Computed binding of a nanobody to a bacterial Polymerase beta nucleotidyltransferase domain-containing protein

The target is the Polymerase beta nucleotidyltransferase domain-containing protein from Bacteria, possibly one domain of a longer chain, and the binder is a nanobody; residues are numbered sequentially along each chain shown.

Target sequence: MGLEIIREVYKKKAEEGERLRLKTIEDTFEAIQRLREEVPFQEAYLFGSVTETYQFGTSSDIDIAFKGLDRDRLFFAVSFLSRYLERDVNVVHIEGIDFKDKILKEGMRWKKE

Starting binder, the first baseline: QVQLVESGGGLVQAGGSLRLSCTASGYIPSIYIMAWYRQAPGKERELVAAITKNGVTHYADSVKGRFTISRDNTKNTVSLQMDSLKPEDTAVYYCNAYTRRRPGGDDEDFWGQGTQVTVSS

In silico complex, binder last:
């Protein structure tokens, strides 16, 4: 098996990973839209590996930051999103994190439909 | 069900530009991702660029900075502006749509017939 075949396999794997990342972004936005029908919040942002080219894979968690999500509804939100996405979801309140500015600058903002 | 019609291919000299367009028609479920793939003779089909319905993009490293993908969700049209073309960009370019089947169903890929792009030295 030559080096060119090996390079093509890695390239194909990277393309498949990017398709998975893009699909996961869209599924996550849809899951957040469905969550909004059950639970109020003001804003939501995707961050972490799902937003970074070539950094997302089949074992990656999905990181979501909310503004205005009631703390009493946090476990409902995590459970709802994890079931919809069939993947581990980490949820943070944007107001309570030290890296708020990075998420606001580099995150992908959910847009209400 | 979904039919994809590409246009805009042709022959162009190196350094030139082309704009590809693709329109989805027929029964159109929600289209998550529209993309352009290409296949040169003797090579596997490769992803060139993709765009989601929310405007998130991806570009292959070989085309980054030279190609621009854009999407009009109201017309279900995706375009690929190809600038600074090189002979290595010569290929058949295929439009791809990734859709959610009806509620409760699996997702599906749809492919266009392809349009030839030839970049001469």
């Amino acid at each position: 098996m030559g080096l060119e075949i090996i390079r093509e396999v890695y390239k194909k794997k990277a393309e498949e990973g990017e398709r998975l990342r893009l699909k996961t972004i869209e599924d996550t936005f849809e899951a957040i839209q469905r969550l909004r029908e059950e639970v109020p919040f003001q804003e939501a942002y995707l961050f972490g590996s799902v937003t970074e080219t070539y950094q997302f894979g089949t074992s990656s968690d999905i990181d979501i930051a909310f503004k205005g999500l009631d703390r009493d509804r946090l476990f409902f939100a995590v459970s709802f999103l994890s079931r919809y996405l069939e993947r581990d979801v980490n949820v943070v309140h944007i107001e309570g994190i030290d890296f708020k500015d990075k998420i606001l600058k580099e995150g992908m903002r959910w847009k209400k439909e | 069900q979904v039919q994809l019609v590409e246009s805009g291919g042709g022959l162009v000299q190196a350094g030139g530009s082309l704009r590809l367009s693709c329109t989805a028609s027929g029964y159109i479920p929600s289209i998550y991702i529209m993309a352009w793939y290409r296949q040169a003779p003797g090579k596997e089909r490769e992803l060139v660029a993709a765009i989601t319905k929310n405007g998130v993009t991806h570009y292959a490293d070989s085309v980054k900075g030279r190609f621009t993908i854009s999407r009009d969700n109201t017309k279900n049209t995706v375009s690929l502006q190809m600038d600074s073309l090189k002979p290595e960009d010569t290929a058949v370019y295929y439009c791809n749509a990734y859709t959610r089947r009806r509620p409760g169903g699996d997702d599906e890929d749809f492919w266009g017939q392809g349009t030839q792009v030839t970049v001469s030295s």

Structures and outcomes alike are computed, not measured: the effect of each mutation is inferred by comparing interface scores that a structure prediction model gives before and after the change.

The first step is R to H at position 100, in the third complementarity-determining region (CDR3) of the binder. For the binder carrying this mutation, association with the target is predicted to be strongly disfavored relative to the baseline, which stays unchanged. In the baseline, R100 forms a salt bridge with D27 on a target helix. The model does not place H100 with any confidence, so its contacts cannot be described. Histidine is smaller than arginine and often uncharged, which probably makes it a poorer partner for an aspartate.

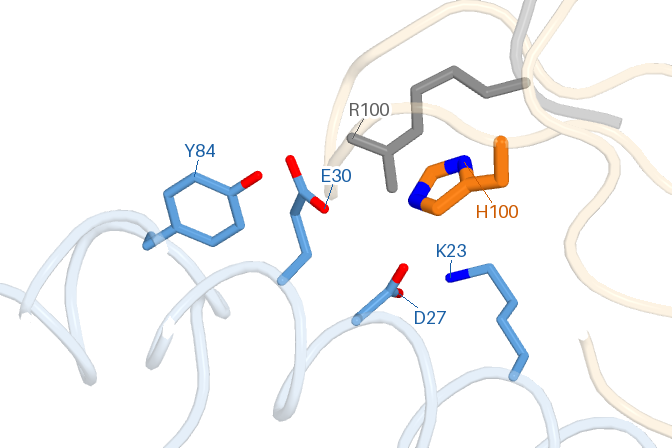
Close-up of R to H at position 100, with the old side chain in gray, the new one in orange and target residues K23, D27, E30 and Y84 in blue. Here and below, any dashes link polar atoms that lie close in one sampled model; some don't hold up in repeat predictions, and the text doesn't count them.

The next step is N to R at position 54, in CDR2. As a result of this mutation, affinity toward the target is predicted to be gained, and R54 joins the baseline. N54 hydrogen-bonds to the target's E26 and packs against E26 and F29. R54 keeps that packing, extends it to E113, and adds salt bridges with E26, E30 and E113, while its backbone hydrogen-bonds to E26. The likely reason is charge: a long, positive side chain suits a patch of the target containing three glutamates.

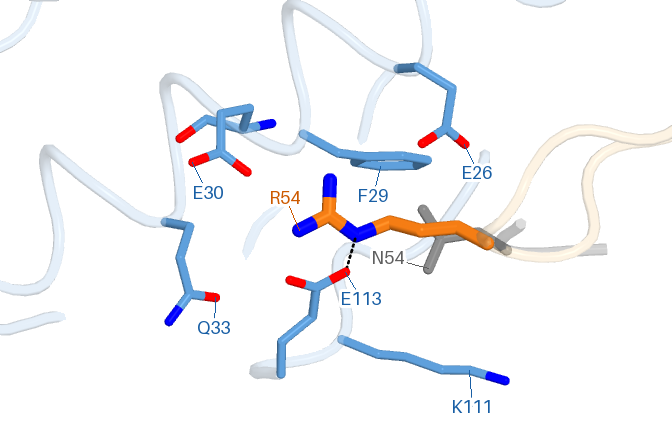
Close-up of N to R at position 54, with target residues E26, F29, E30, Q33, K111 and E113.

The step that follows is D to S at position 107, in CDR3. It seems that this variant binds the target far less strongly than the baseline, according to the prediction, so D107 is retained. D107 makes a salt bridge with the target's K23, whereas S107 has no steady contact with the target. Two neighboring contacts also disappear: Y32 no longer packs against K23, nor Y98 against R19. Serine carries no charge, so it cannot replace the ionic partner that K23 loses.

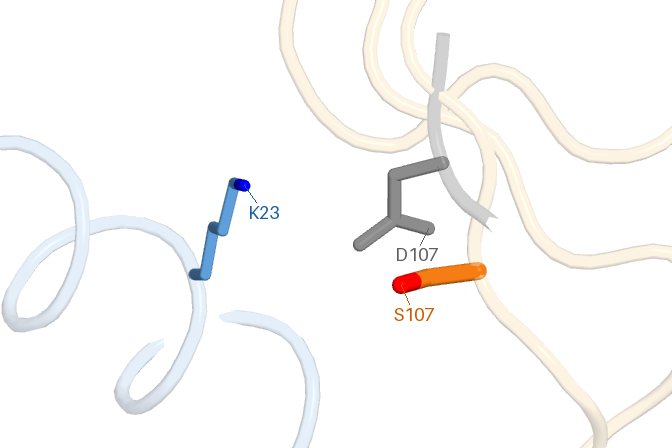
Close-up of D to S at position 107, with target residue K23.

Two mutations come together in this step: Y to Q at position 32, in CDR1, and R to N at position 54, which restores the starting residue. The double variant's predicted engagement with the target likely fades by a large margin, and the baseline stands. Y32 packs against K23 and E26 and hydrogen-bonds to D27; Q32 keeps only the packing on E26. N54 gives up the salt bridges with E26, E30 and E113. Elsewhere, the binder's K53 gains a salt bridge with E113 and Y37 a hydrogen bond to R19, while Y98 loses its packing on R19. The loss of charge at position 54 probably contributes, but the pair does not show how much belongs to each mutation.

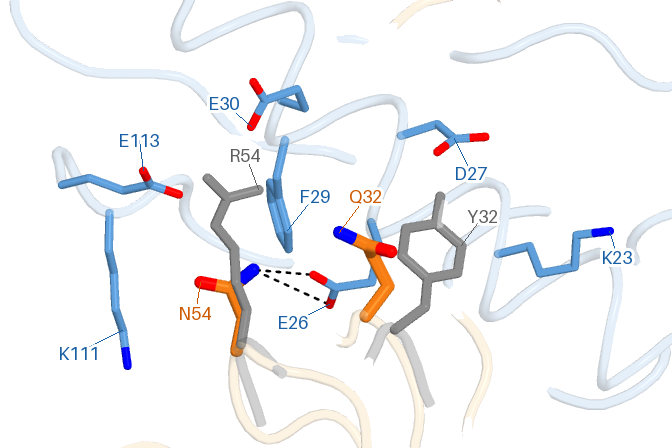
Close-up of Y to Q at position 32 and R to N at position 54, with target residues K23, E26, D27, F29, E30, K111 and E113.

At position 58, in CDR2, the mutation is H to L. Were the binder to take it on, the predicted result would be a loss of binding, and H58 remains in the baseline. H58 hydrogen-bonds to the target's E18 and packs against E18 and Y54. L58 still packs on E18 and reaches L22, but loses both the hydrogen bond and the contact with Y54. Leucine is greasy but not aromatic, and may be a weaker match for the tyrosine.

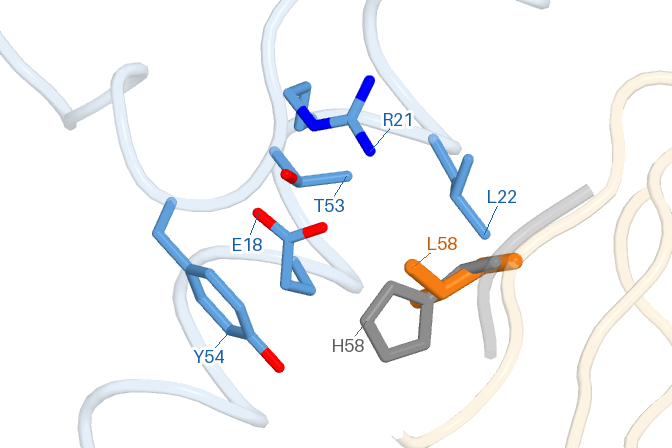
Close-up of H to L at position 58, with target residues E18, R21, L22, T53 and Y54.

The mutation in this step is K to R at position 53, beside R54 in CDR2. Its effect on binding is predicted to be favorable, and the baseline now carries both R53 and R54. K53 makes only marginal contact with the target's E26 and E113, whereas R53 forms salt bridges with E26, E30 and E113. Both side chains are positive, so charge alone does not separate them; arginine's larger, flat charged group can engage several acidic partners, which may be the advantage here.

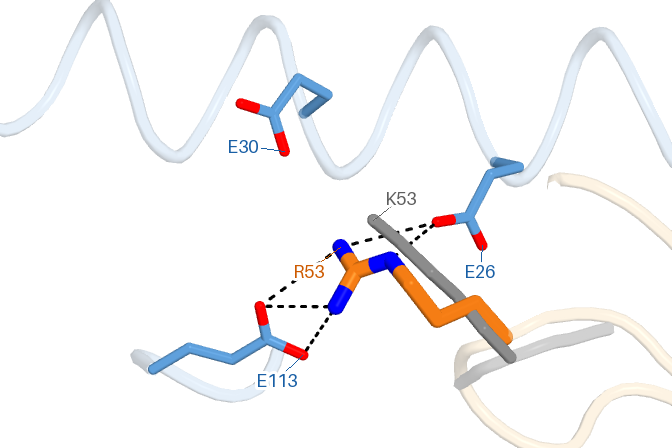
Close-up of K to R at position 53, with target residues E26, E30 and E113.

This step pairs I to V at position 33, in CDR1, with R to T at position 53. For the binder carrying both, association with the target is predicted to be disfavored relative to the baseline, which is kept. I33 packs against L22 and K23; the smaller V33 touches only L22. T53 loses all three salt bridges and merely grazes E26, and R54 stops packing on E26. Removing a positive charge that faces glutamates is a plausible cause, although the smaller residue at position 33 may also matter.

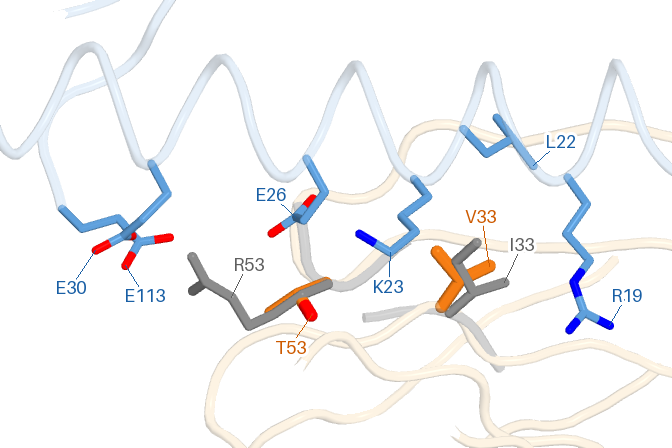
Close-up of I to V at position 33 and R to T at position 53, with target residues R19, L22, K23, E26, E30 and E113.

Here I to H at position 33 is combined with R to Y at position 54. As a result of the two mutations, affinity toward the target is predicted to be lost, and heavily, so neither is carried forward. H33 packs on L22 but not on K23. In the baseline, R54 packs against E26, F29 and E113, forms salt bridges with E30 and E113, and its side chain hydrogen-bonds to the backbone of K111. Y54 retains packing on E26 and F29 and a hydrogen bond to E113. New contacts from Y37 to R19 and from T52 to E26 do not rescue the variant. An uncharged tyrosine probably serves the acidic patch less well, but the share due to H33 is unknown.

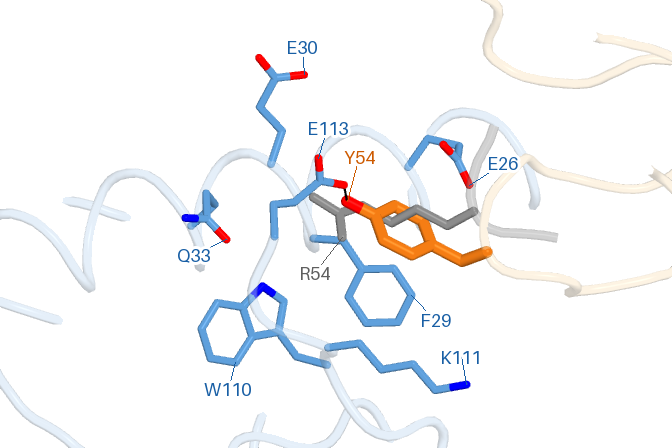
Close-up of R to Y at position 54, with target residues E26, F29, E30, Q33, W110, K111 and E113.

The two mutations in this step are R to K at position 54 and H to R at position 58. It seems that the double variant binds the target much less strongly than the baseline in this prediction, and R54 and H58 stay. Neither new side chain is placed with confidence, so the contacts offer no explanation. K54 does preserve the positive charge, which hints that charge by itself may not be enough there, but R58 could equally be responsible.

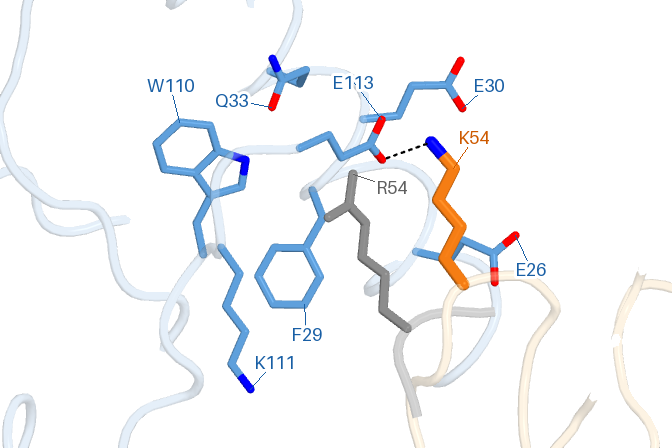
Close-up of R to K at position 54, with target residues E26, F29, E30, Q33, W110, K111 and E113.

Y to Q at position 32 returns in this step, now alongside R to I at position 54. The variant's predicted engagement with the target likely fades, again by a large margin, and the baseline is unchanged. Q32 only grazes E26, where Y32 packs on K23 and E26. I54 packs on F29 but has no salt bridges, and R53 loses its own with E30. Y98 also leaves R19, while Y37, T52 and R100 pick up contacts with R19, E26 and D27 respectively. Isoleucine can satisfy the phenylalanine but not the glutamates, a likely part of the deficit that cannot be separated from Q32.

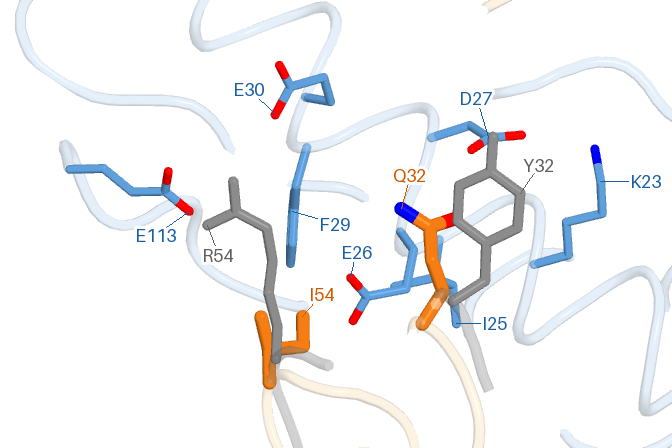
Close-up of Y to Q at position 32 and R to I at position 54, with target residues K23, I25, E26, D27, F29, E30 and E113.

In CDR3, the mutation is Y to D at position 98. Were the binder to take it on, the predicted result would be a large loss of binding, so Y98 is kept. Y98 packs against the target's R19 and K23. D98 is not placed confidently, and no contact can be assigned to it. Its negative charge might have been expected to suit two basic residues, so the loss suggests that the broad aromatic surface matters more at this position.

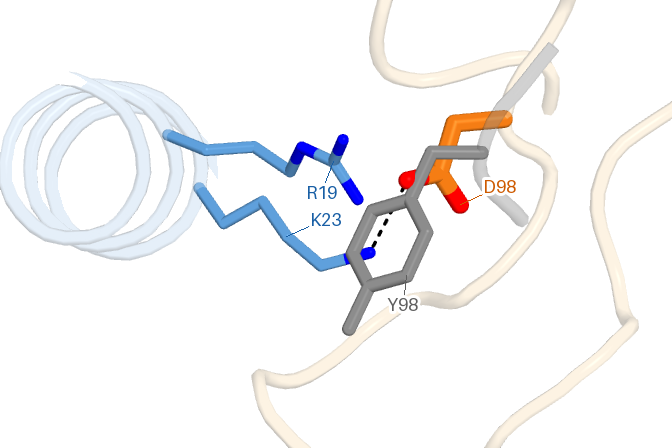
Close-up of Y to D at position 98, with target residues R19 and K23.

The mutation here is Y to W at position 32. Its effect on binding is predicted to be neutral, and the baseline keeps Y32. Y32 packs on K23 and E26, while W32 makes no steady contact with the target. That these contacts can vanish at so little cost suggests that they contribute little to the predicted binding.

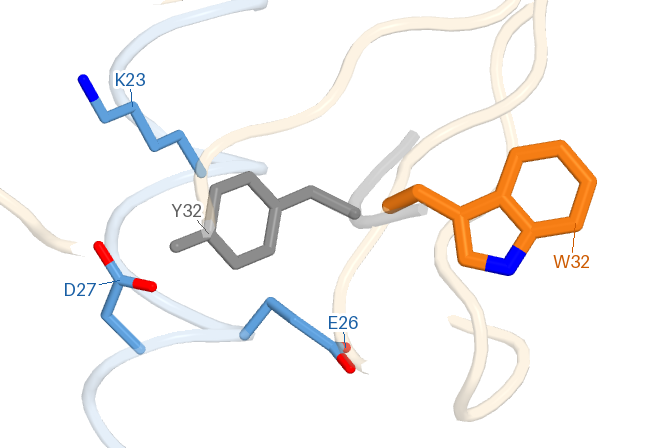
Close-up of Y to W at position 32, with target residues K23, E26 and D27.

This step joins H to Y at position 58 with D to H at position 109, in CDR3. For the binder carrying both, association with the target is predicted to be strongly disfavored relative to the baseline, which stays in place. Y58 looks well accommodated: it packs on E18, L22, T53 and Y54 and hydrogen-bonds to Y54. D109, however, forms a salt bridge with R19 that H109 reduces to a faint touch, and Y98 loses its packing on R19 too. E44, in the framework, gains a salt bridge with K12 but sits near the like-charged E8. Losing the negative charge opposite R19 is the more plausible cause, though the pair leaves this unproven.

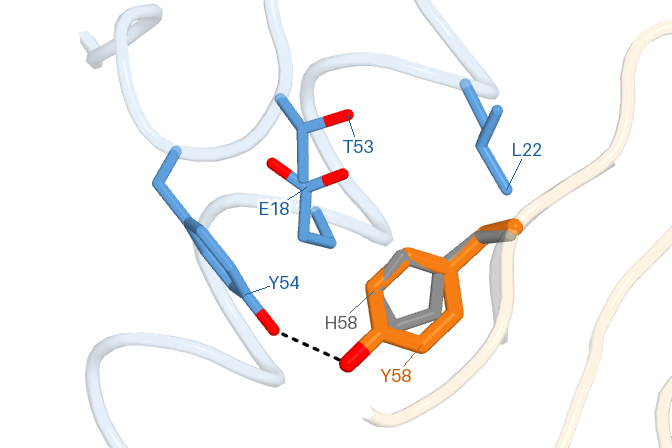
Close-up of H to Y at position 58, with target residues E18, L22, T53 and Y54.

R to A at position 54 is tested alone in this step. As a result of this mutation, affinity toward the target is predicted to be lost by a wide margin, and R54 remains. A54 packs on F29 and makes a backbone hydrogen bond to E26, but the salt bridges with E30 and E113 and the side-chain bond to the backbone of K111 are gone. T52 gains packing on E26. With no second mutation to blame, the large loss points to the arginine side chain itself.

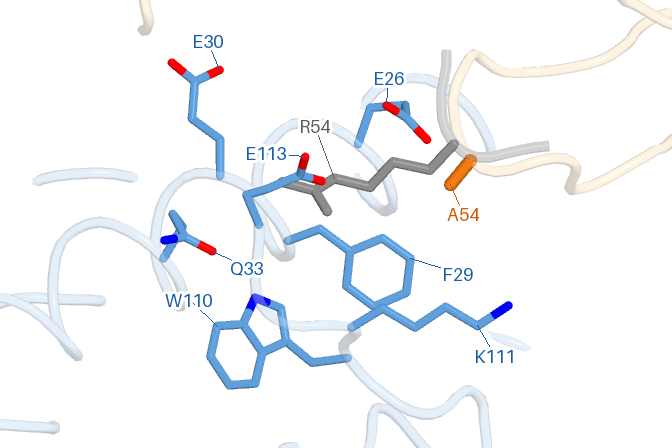
Close-up of R to A at position 54, with target residues E26, F29, E30, Q33, W110, K111 and E113.

The mutations in this step are R to W at position 54 and D to N at position 109. It seems that the double variant binds the target far less strongly than the baseline, as modelled, and both original residues are retained. Neither W54 nor N109 is placed with confidence, so the contacts cannot explain the result in detail. Each mutation removes a charge that forms salt bridges in the baseline, and either loss, or both, could be responsible.

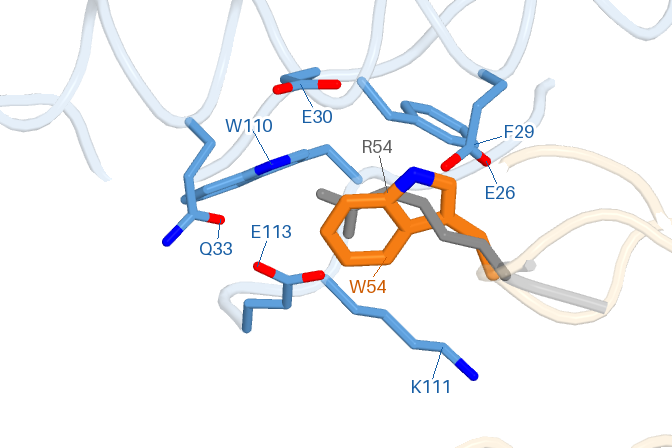
Close-up of R to W at position 54, with target residues E26, F29, E30, Q33, W110, K111 and E113.

This step combines Y to L at position 32 with H to F at position 58. The double variant's predicted engagement with the target likely intensifies, and both mutations enter the baseline. L32 only brushes E26, giving up the packing of Y32. F58 loses the hydrogen bond of H58 to E18 but packs on E18, T53 and Y54, and the backbone of R54 gains a hydrogen bond to E26. An aromatic ring that faces Y54 without needing a polar partner may account for the gain, although the two mutations are not tested apart.

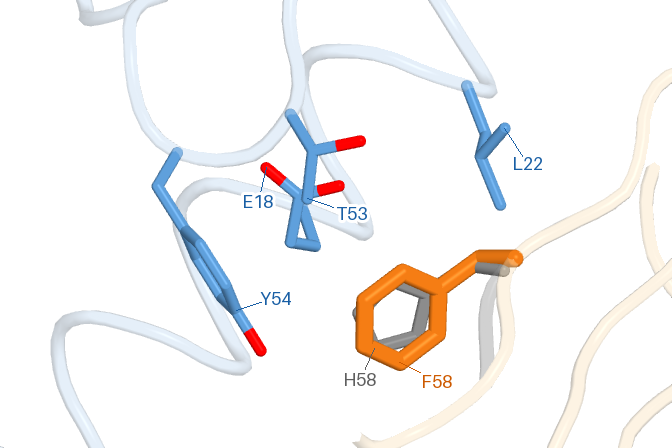
Close-up of H to F at position 58, with target residues E18, L22, T53 and Y54.

Two neighbors in CDR1 change in this step: P to F at position 29 and S to G at position 30. Were the binder to take on both, the predicted result would be no change in binding, and the baseline keeps P29 and S30. None of the four side chains, old or new, has a steady contact with the target, which fits the neutral outcome.

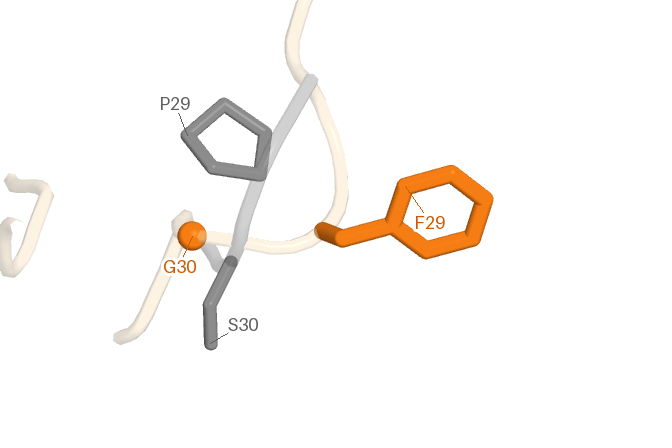
P to F at position 29 and S to G at position 30, with the old binder laid onto the new pose and no target residue close enough to be drawn.

P to F at position 29 appears again, this time with D to P at position 106, in CDR3. The effect of the pair on binding is predicted to be neutral, and the baseline is not altered. Neither position has a steady contact with the target before or after the change, so little effect would be expected from either.

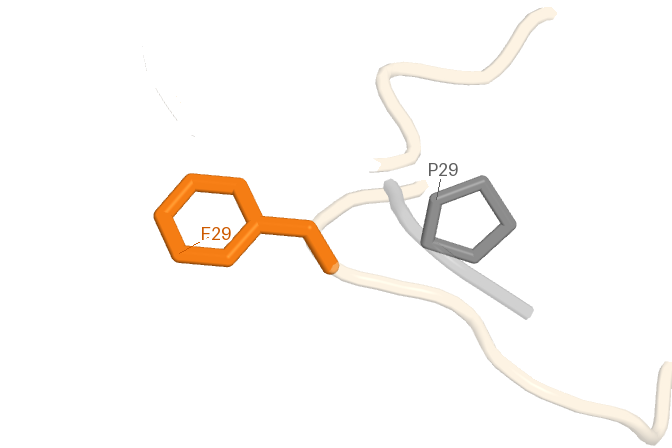
Close-up of P to F at position 29, with no target residue close enough to be drawn.

The best design overall therefore carries Y to L at position 32, K to R at 53, N to R at 54 and H to F at 58, and its predicted binding is far better than that of the starting binder.

Final binder: QVQLVESGGGLVQAGGSLRLSCTASGYIPSILIMAWYRQAPGKERELVAAITRRGVTFYADSVKGRFTISRDNTKNTVSLQMDSLKPEDTAVYYCNAYTRRRPGGDDEDFWGQGTQVTVSS

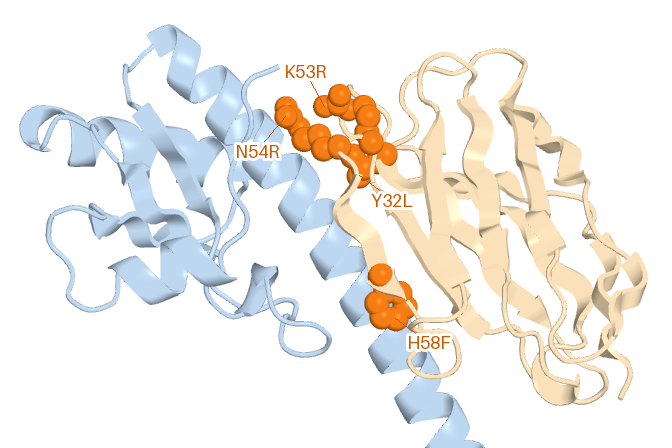
The whole final complex, with the target in pale blue, the binder in pale orange and the side chains that differ from the start as orange spheres.

What this target wants, as far as the predictions show, is first of all positive charge from CDR2 against its glutamates E26, E30 and E113. Arginine is favored at positions 53 and 54. At 54 it outranks asparagine and alanine in single changes, and every other replacement tried there also fares badly, though in company with a second mutation. At 53 it outranks lysine; threonine also fares worse, but alongside a change at 33.

Position 58 favors an aromatic residue beside Y54. Phenylalanine is in the best design, although its gain is shared with L32, and leucine alone is disfavored. Tyrosine makes good contacts but is tested only with the loss of D109, so it remains open.

CDR3 needs the opposite charge as well as the same one. R100 answers D27, while D109 answers R19; replacing R100 alone is costly, and both changes at D109 coincide with large losses, each beside another mutation. D107 is also worth keeping, since serine is strongly disfavored, even though its bridge to K23 is not among the contacts of the final model. Y98 should stay aromatic rather than become acidic, given its packing on R19 and K23.

Position 33 favors a greasy residue large enough to cover L22 and K23, but valine and histidine are tested only in pairs, so this is tentative. Position 32 is more tolerant: tryptophan is neutral, and leucine is accepted within a favorable pair. Positions 29, 30 and 106 lie away from the target, and the changes tried there bring no predicted benefit. The predictions thus favor keeping the charged pairs and the aromatic contacts intact, and avoiding neutral replacements where an arginine or aspartate already meets its opposite charge.